Biochemist: Which surface of the target, a CAP domain-containing protein from Actinomycetes, does this nanobody cover?

Structural biologist: Mostly loops, where exposed aromatic side chains lie beside acidic ones, plus a little strand and helix. Every structure and outcome here is computed rather than measured, by predicting the complex and scoring its interface.

Biochemist: The target sequence is: MTSLEKQVFDNVNAQRTANGCAALVVDASLQKAAHDYAAEMVRTHNFSHTSASGKSPTDRVKDAGYTRGGVGENIAMGFEGDPNGVVNNATYGWMSSSGHRANILNCGYTRTGVGYDSGNIDPNYADGSWVQVFG

The starting nanobody, numbered sequentially along its chain, is: QVQLQESGGGLVQAGGSLRLSCAASGNPYYFPNMGWYRQAPGKEREFVAAIGLLGRTKYADSVKGRFTISRDNAKNTVYLQMNSLKPEDTAVYYCASIGGKYWGQGTQVTVSS

What happens with L54D/K58S in the binder's CDR2?

Structural biologist: Leu54 packs against target Glu80 and hydrogen-bonds to it through its backbone, while Lys58 lies against target Asn124 and bonds to that residue's backbone. The variant is inferior to the start by the score, with no reliable pose. An aspartate may be repelled by Glu80, and serine may be too short to reach Asn124, but the effects cannot be separated.

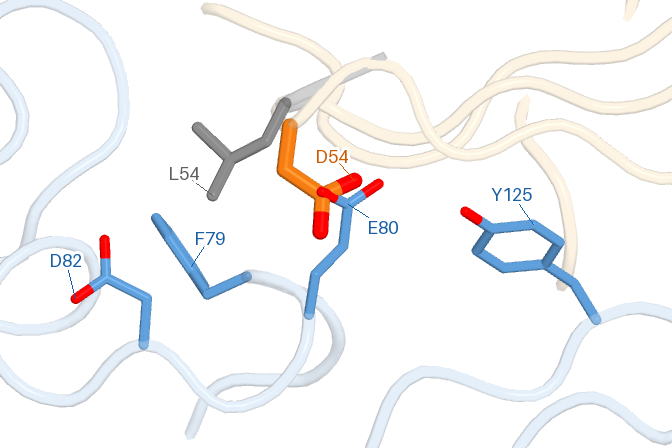
L54D overlaid on the earlier pose near target Phe79, Glu80 and Asp82, with the old side chain gray, the new one orange and target residues blue. Here and below, any dashes link polar atoms that lie close in one sampled model; the text goes by what most predictions agree on, which may be fewer bonds.

Biochemist: And G52Y, in the same loop?

Structural biologist: Gly52 makes a backbone hydrogen bond to target Tyr125. The replacement underperforms in silico, and its placement is uncertain. With the backbone so close to the target, there is probably little room for a ring.

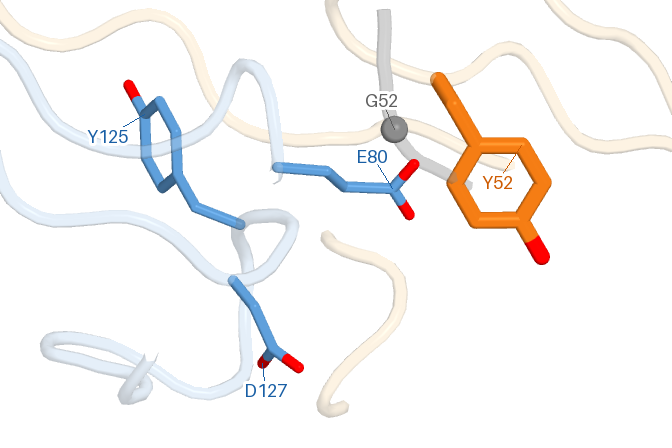
G52Y with target Glu80, Tyr125 and Asp127.

Biochemist: What about L54Y/I98L?

Structural biologist: Leu54 touches target Glu80, and Ile98 in CDR3 rests on target Asp122. This pair is far superior by the score and becomes the working design. Tyr54 keeps the backbone bond, spreads across target Phe79, Glu80 and Asp82, and hydrogen-bonds to Asp82. Leu98 shifts onto target Phe47 and Met77, more natural partners for a hydrocarbon side chain. Either could explain the gain, which comes although binder Arg56 loses its backbone bond to Glu80.

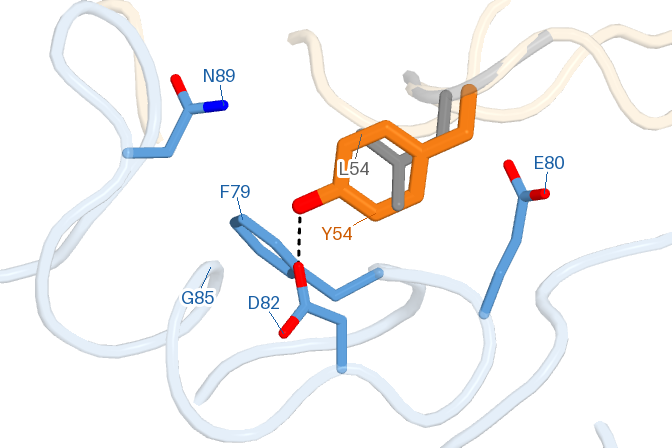
L54Y with target Phe79, Glu80 and Asp82.

Biochemist: How does R56Y compare with that working design?

Structural biologist: Arg56 in CDR2 contacts target Glu80 and Tyr125 and forms a salt bridge with target Asp127. The variant scores about level, so arginine stays. Tyr56 gives up the salt bridge but packs along target Asn124 to Ala126, with hydrogen bonds to Glu80 and the Asn124 backbone. This looks like an even trade.

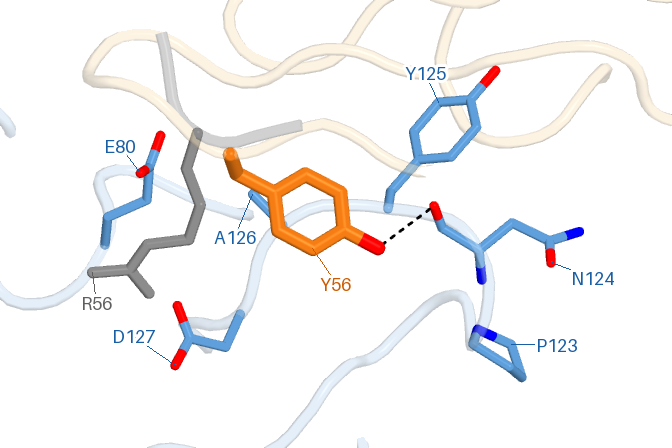
R56Y with target Glu80, Asn124, Tyr125, Ala126 and Asp127.

Biochemist: Suppose three positions become leucine, in F31L/Y54L/G99L.

Structural biologist: Phe31 in CDR1 rests on target Tyr92, Tyr54 spans target Phe79, Glu80 and Asp82, and Gly99 in CDR3 only grazes target Met77 and Asp122. The combination is computed to be unfavorable. Leu31 still meets Tyr92, and Leu99 adds packing on target Ile121 and Asp122, but Leu54 retains only Glu80. That shrunken contact is a plausible cause, though it is not isolated.

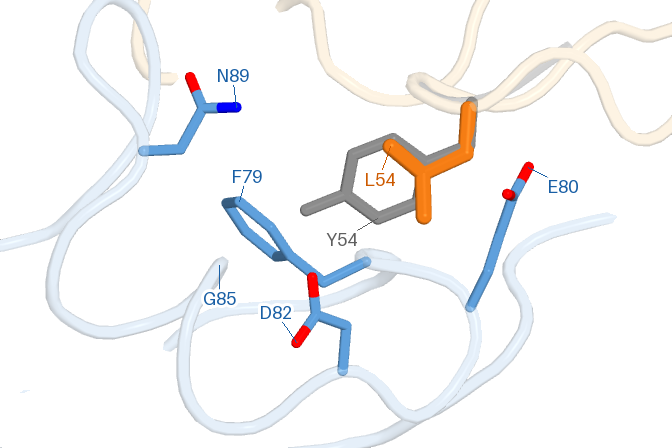
Y54L with target Phe79, Glu80 and Asp82.

Biochemist: How does P28V/Y54H/R56N fare?

Structural biologist: Pro28 in CDR1 sits on target Thr91 and Tyr92, Tyr54 bonds to target Asp82, and Arg56 pairs with target Asp127. The variant underperforms badly in silico and has no dependable pose. Shorter side chains at 54 and 56 may fall short of both aspartates, but there are no contacts to confirm it.

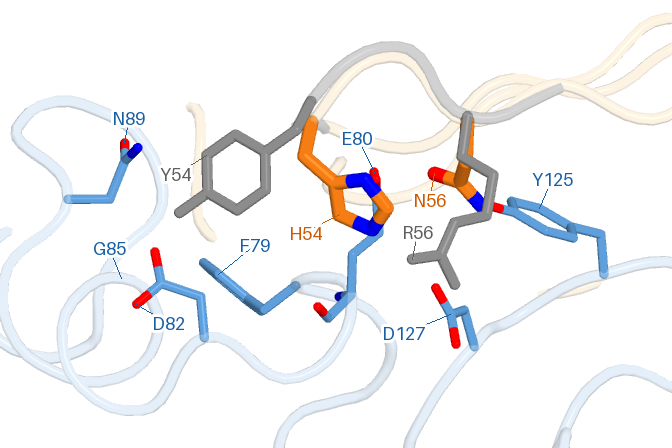
Y54H/R56N overlaid on the earlier pose, with target Phe79, Glu80, Asp82, Tyr125 and Asp127.

Biochemist: What does Y54F do by itself?

Structural biologist: It removes just the hydroxyl from the tyrosine that covers target Phe79, Glu80 and Asp82. The result is inferior by the score. Phe54 still packs on Phe79 and Glu80 and keeps the backbone bond, but its contact with Asp82 is gone. Although other contacts shift too, this suggests that the hydroxyl's bond to the carboxylate matters.

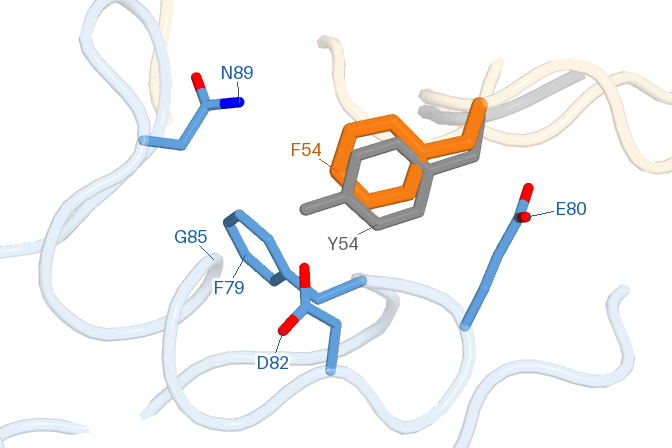
Y54F with target Phe79, Glu80 and Asp82.

Biochemist: And P28M on its own?

Structural biologist: Pro28 lies against target Thr91 and Tyr92. Methionine outperforms it in silico and joins the working design. Its partners are the same, so the contacts do not readily explain the gain. A flexible hydrophobic side chain may fit the tyrosine better, or removing proline may let CDR1 settle. Elsewhere, binder Arg71 regains a hydrogen bond to Tyr92 while binder Phe31 leaves it.

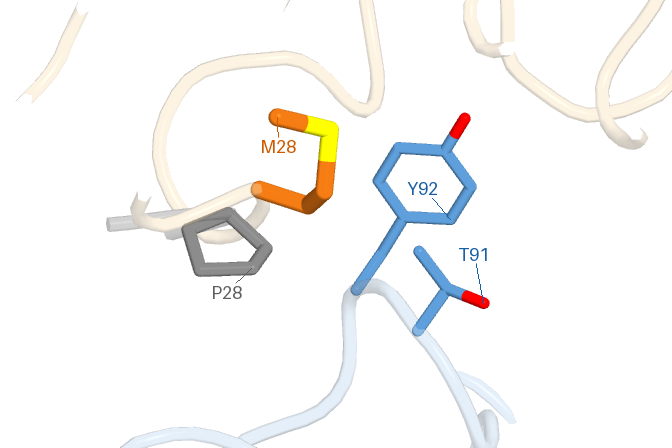
P28M with target Thr91 and Tyr92.

Biochemist: What about its neighbor, with Y29S?

Structural biologist: Tyr29 nestles among target Phe47, Ile75, Ala76, Trp94 and His100, and hydrogen-bonds to the Ile75 backbone. Serine is computed to be unfavorable. It manages only a hydrogen bond to target Ser97, although binder Tyr30 picks up the contact with Phe47. A small side chain presumably leaves this largely aromatic pocket unfilled.

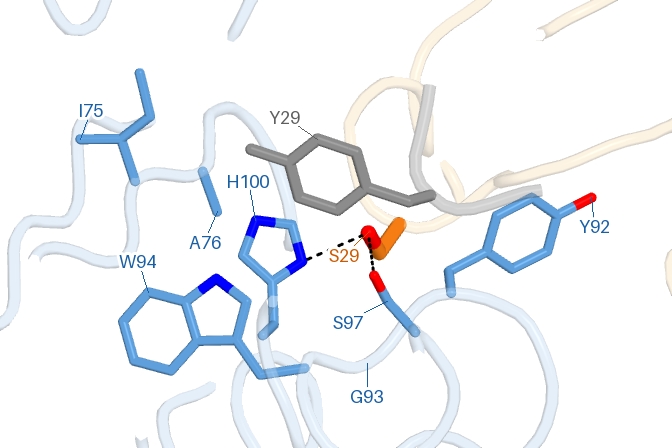
Y29S with target Ile75, Ala76, Trp94, Ser97 and His100.

Biochemist: Where does Y54N/K58V land?

Structural biologist: Tyr54 covers target Phe79, Glu80 and Asp82, while Lys58 lies along target Asn124 and Tyr125 and bonds to the Asn124 backbone. By the score the pair is greatly inferior, and the prediction settles on no clear pose. Asparagine lacks tyrosine's ring and reach, and valine has no side-chain hydrogen-bond donor, so both CDR2 attachments may suffer.

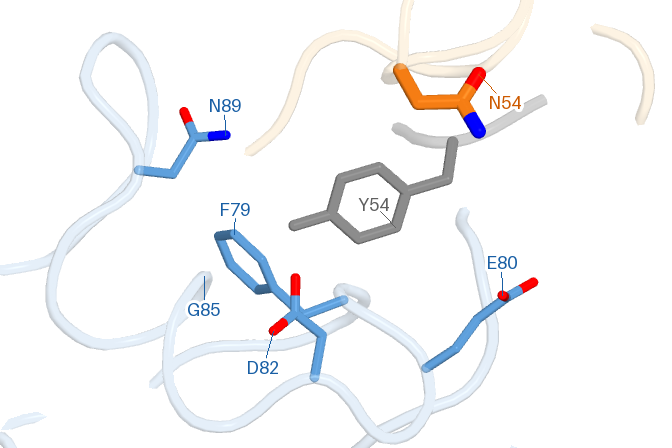
Y54N with target Phe79, Glu80 and Asp82.

Biochemist: Consider Y29G/R56H/G99D, with a replacement in each CDR.

Structural biologist: Tyr29 fills the pocket by target Trp94, Arg56 pairs with target Asp127, and Gly99 makes a backbone bond to target Asp122. Together the replacements are computed to be strongly unfavorable, with no trustworthy pose. Emptying the pocket, weakening a charge pair and putting an acid beside Asp122 could each contribute.

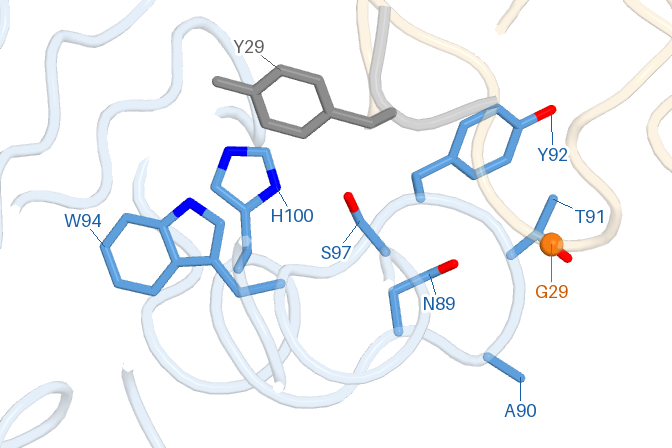
Y29G overlaid on the earlier pose, with target Tyr92, Trp94, Ser97 and His100.

Biochemist: And P32V/G55A/R56K?

Structural biologist: Pro32 in CDR1 packs on target Phe79 and Tyr92. Gly55 merely brushes target Glu80, and Arg56 lies against Glu80 while pairing with target Asp127. This variant is superior by the score, so all three replacements carry forward. Val32 keeps both aromatic partners and adds target Gly78. Ala55 still hardly touches the target, and Lys56 keeps Glu80 but shows no salt bridge. Binder Asn27 also gains a bond to target Ser97. Snugger hydrophobic packing at 32 is a reasonable guess, but no replacement can be credited alone.

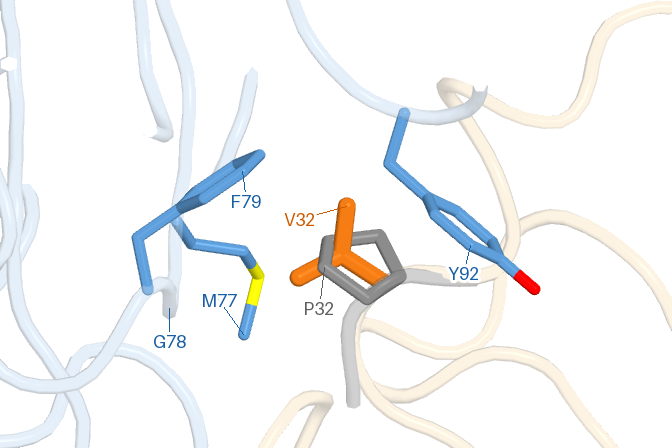
P32V with target Gly78, Phe79 and Tyr92.

Biochemist: What does N27G/Y54F do in that background?

Structural biologist: Asn27 in CDR1 has that bond to target Ser97, and Tyr54 has its bond to target Asp82. In silico the variant underperforms by a wide margin. Gly27 makes no lasting contact, and Phe54 holds only target Glu80, losing both Phe79 and Asp82. Y54F was already unfavorable alone, and the larger drop may reflect the glycine or the changed background.

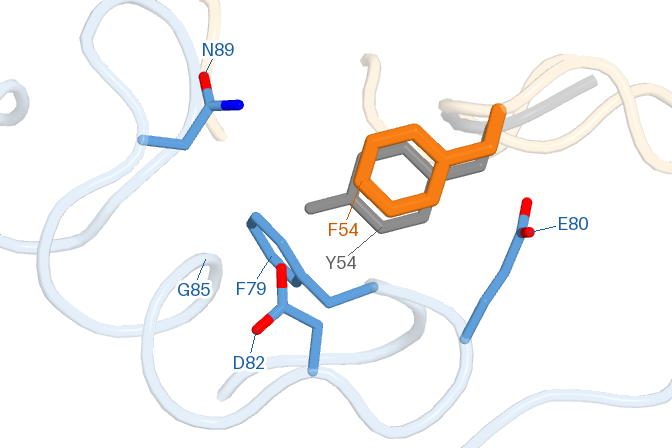
Y54F with target Phe79, Glu80 and Asp82.

Biochemist: How about Y29D?

Structural biologist: Tyr29 here packs on target Ile75, Ala76, Trp94 and His100, still bonded to the Ile75 backbone. Aspartate is inferior by the score. It only skims target Ser97 and His100, and binder Asn27 loses its bond to Ser97. As with serine, the pocket probably goes unfilled, and burying a charge there would be costly.

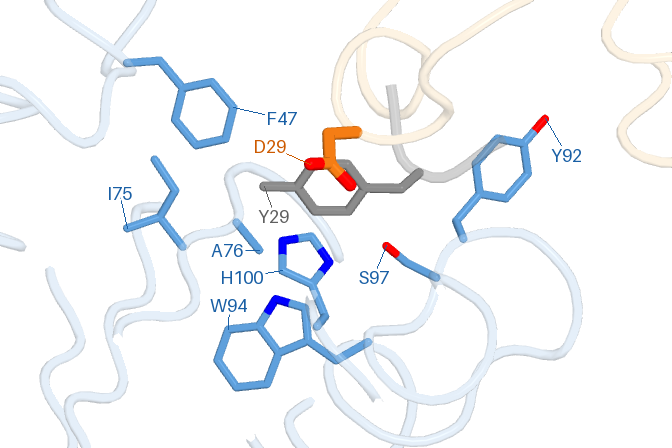
Y29D with target Ile75, Ala76, Trp94, Ser97 and His100.

Biochemist: What happens with L53K/Y54R/L98P?

Structural biologist: Leu53 in CDR2 packs on target Phe79 and Tyr92, Tyr54 spans target Phe79, Glu80 and Asp82, and Leu98 now touches target Asp122 and Tyr125. The set is computed to be highly unfavorable. Lys53 keeps its aromatic partners, and both it and Arg54 form salt bridges with Asp82, but Arg54 loses Phe79. Pro98 packs on target Met77 and Tyr125. The salt bridges may not repay the cost of putting charge against an aromatic patch, or proline may distort CDR3.

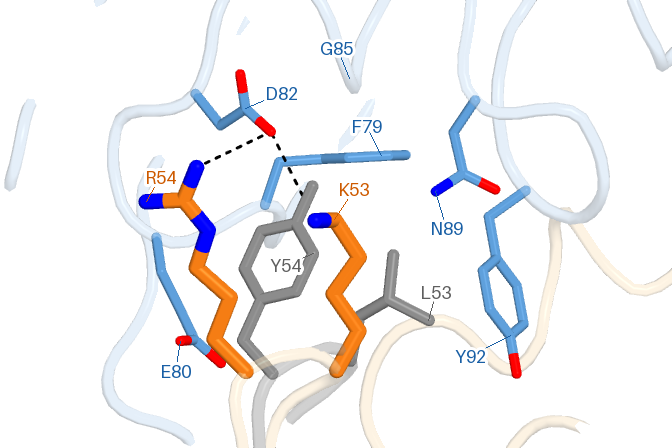
L53K/Y54R with target Phe79, Glu80, Asp82 and Tyr92.

Biochemist: And G35Y/G99H?

Structural biologist: Gly35, at the end of CDR1, has no persistent target contact, and Gly99 makes a backbone bond to target Asp122. The pair outperforms the working design in silico and is kept. Tyr35 packs on target Asp122 and Tyr125 and bonds to the Tyr125 backbone. His99 packs on target His45, Asp122 and Pro123, bonding to Asp122 and the His45 backbone. Binder Gly52 loses its bond to Tyr125, but the new rings appear to fill vacant space with groups that can hydrogen-bond. Their separate shares are unknown.

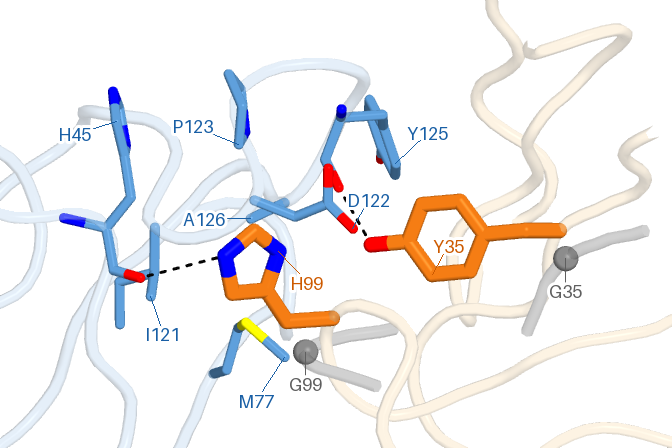
G35Y/G99H with target His45, Asp122, Pro123 and Tyr125.

Biochemist: Which design is best overall?

Structural biologist: That one, carrying P28M/P32V/G35Y/L54Y/G55A/R56K/I98L/G99H. It is far superior to the start by the score, and its interface is predicted with confidence, though whether it really binds is unknown.

Its sequence is: QVQLQESGGGLVQAGGSLRLSCAASGNMYYFVNMYWYRQAPGKEREFVAAIGLYAKTKYADSVKGRFTISRDNAKNTVYLQMNSLKPEDTAVYYCASLHGKYWGQGTQVTVSS

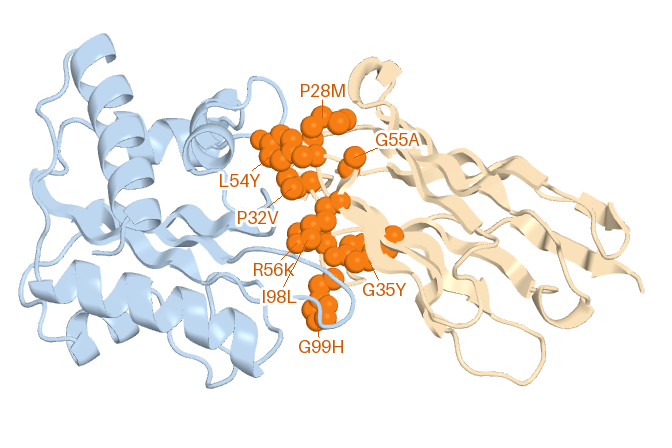
The whole final complex, with the target pale blue, the binder pale orange and side chains that differ from the start as orange spheres.

Biochemist: So what does this target want from a binder?

Structural biologist: The predictions favor two tyrosines, each supported by single replacements. Binder Tyr29 fills the pocket by target Trp94 and His100, and binder Tyr54 lies over target Phe79 and Glu80 while bonding to Asp82. Between them, target Phe79 and Tyr92 suit hydrophobic side chains, supplied by binder Met28, Val32 and Leu53, while binder Leu98 rests on target Phe47.

Along the target loop from Asp122 to Asp127, the favored partners both pack and hydrogen-bond: binder Tyr35, His99, Lys58 and Lys56, which pairs with Asp127 in the final model. That evidence comes mostly from combined replacements, and position 56 also tolerates tyrosine.

The predictions argue against small or acidic residues at 29, bulk at 52 and losing the hydroxyl at 54. Less certainly, they disfavor shortening Lys58, adding acids beside the target's carboxylates, and trading the packing at 53 and 54 for salt bridges.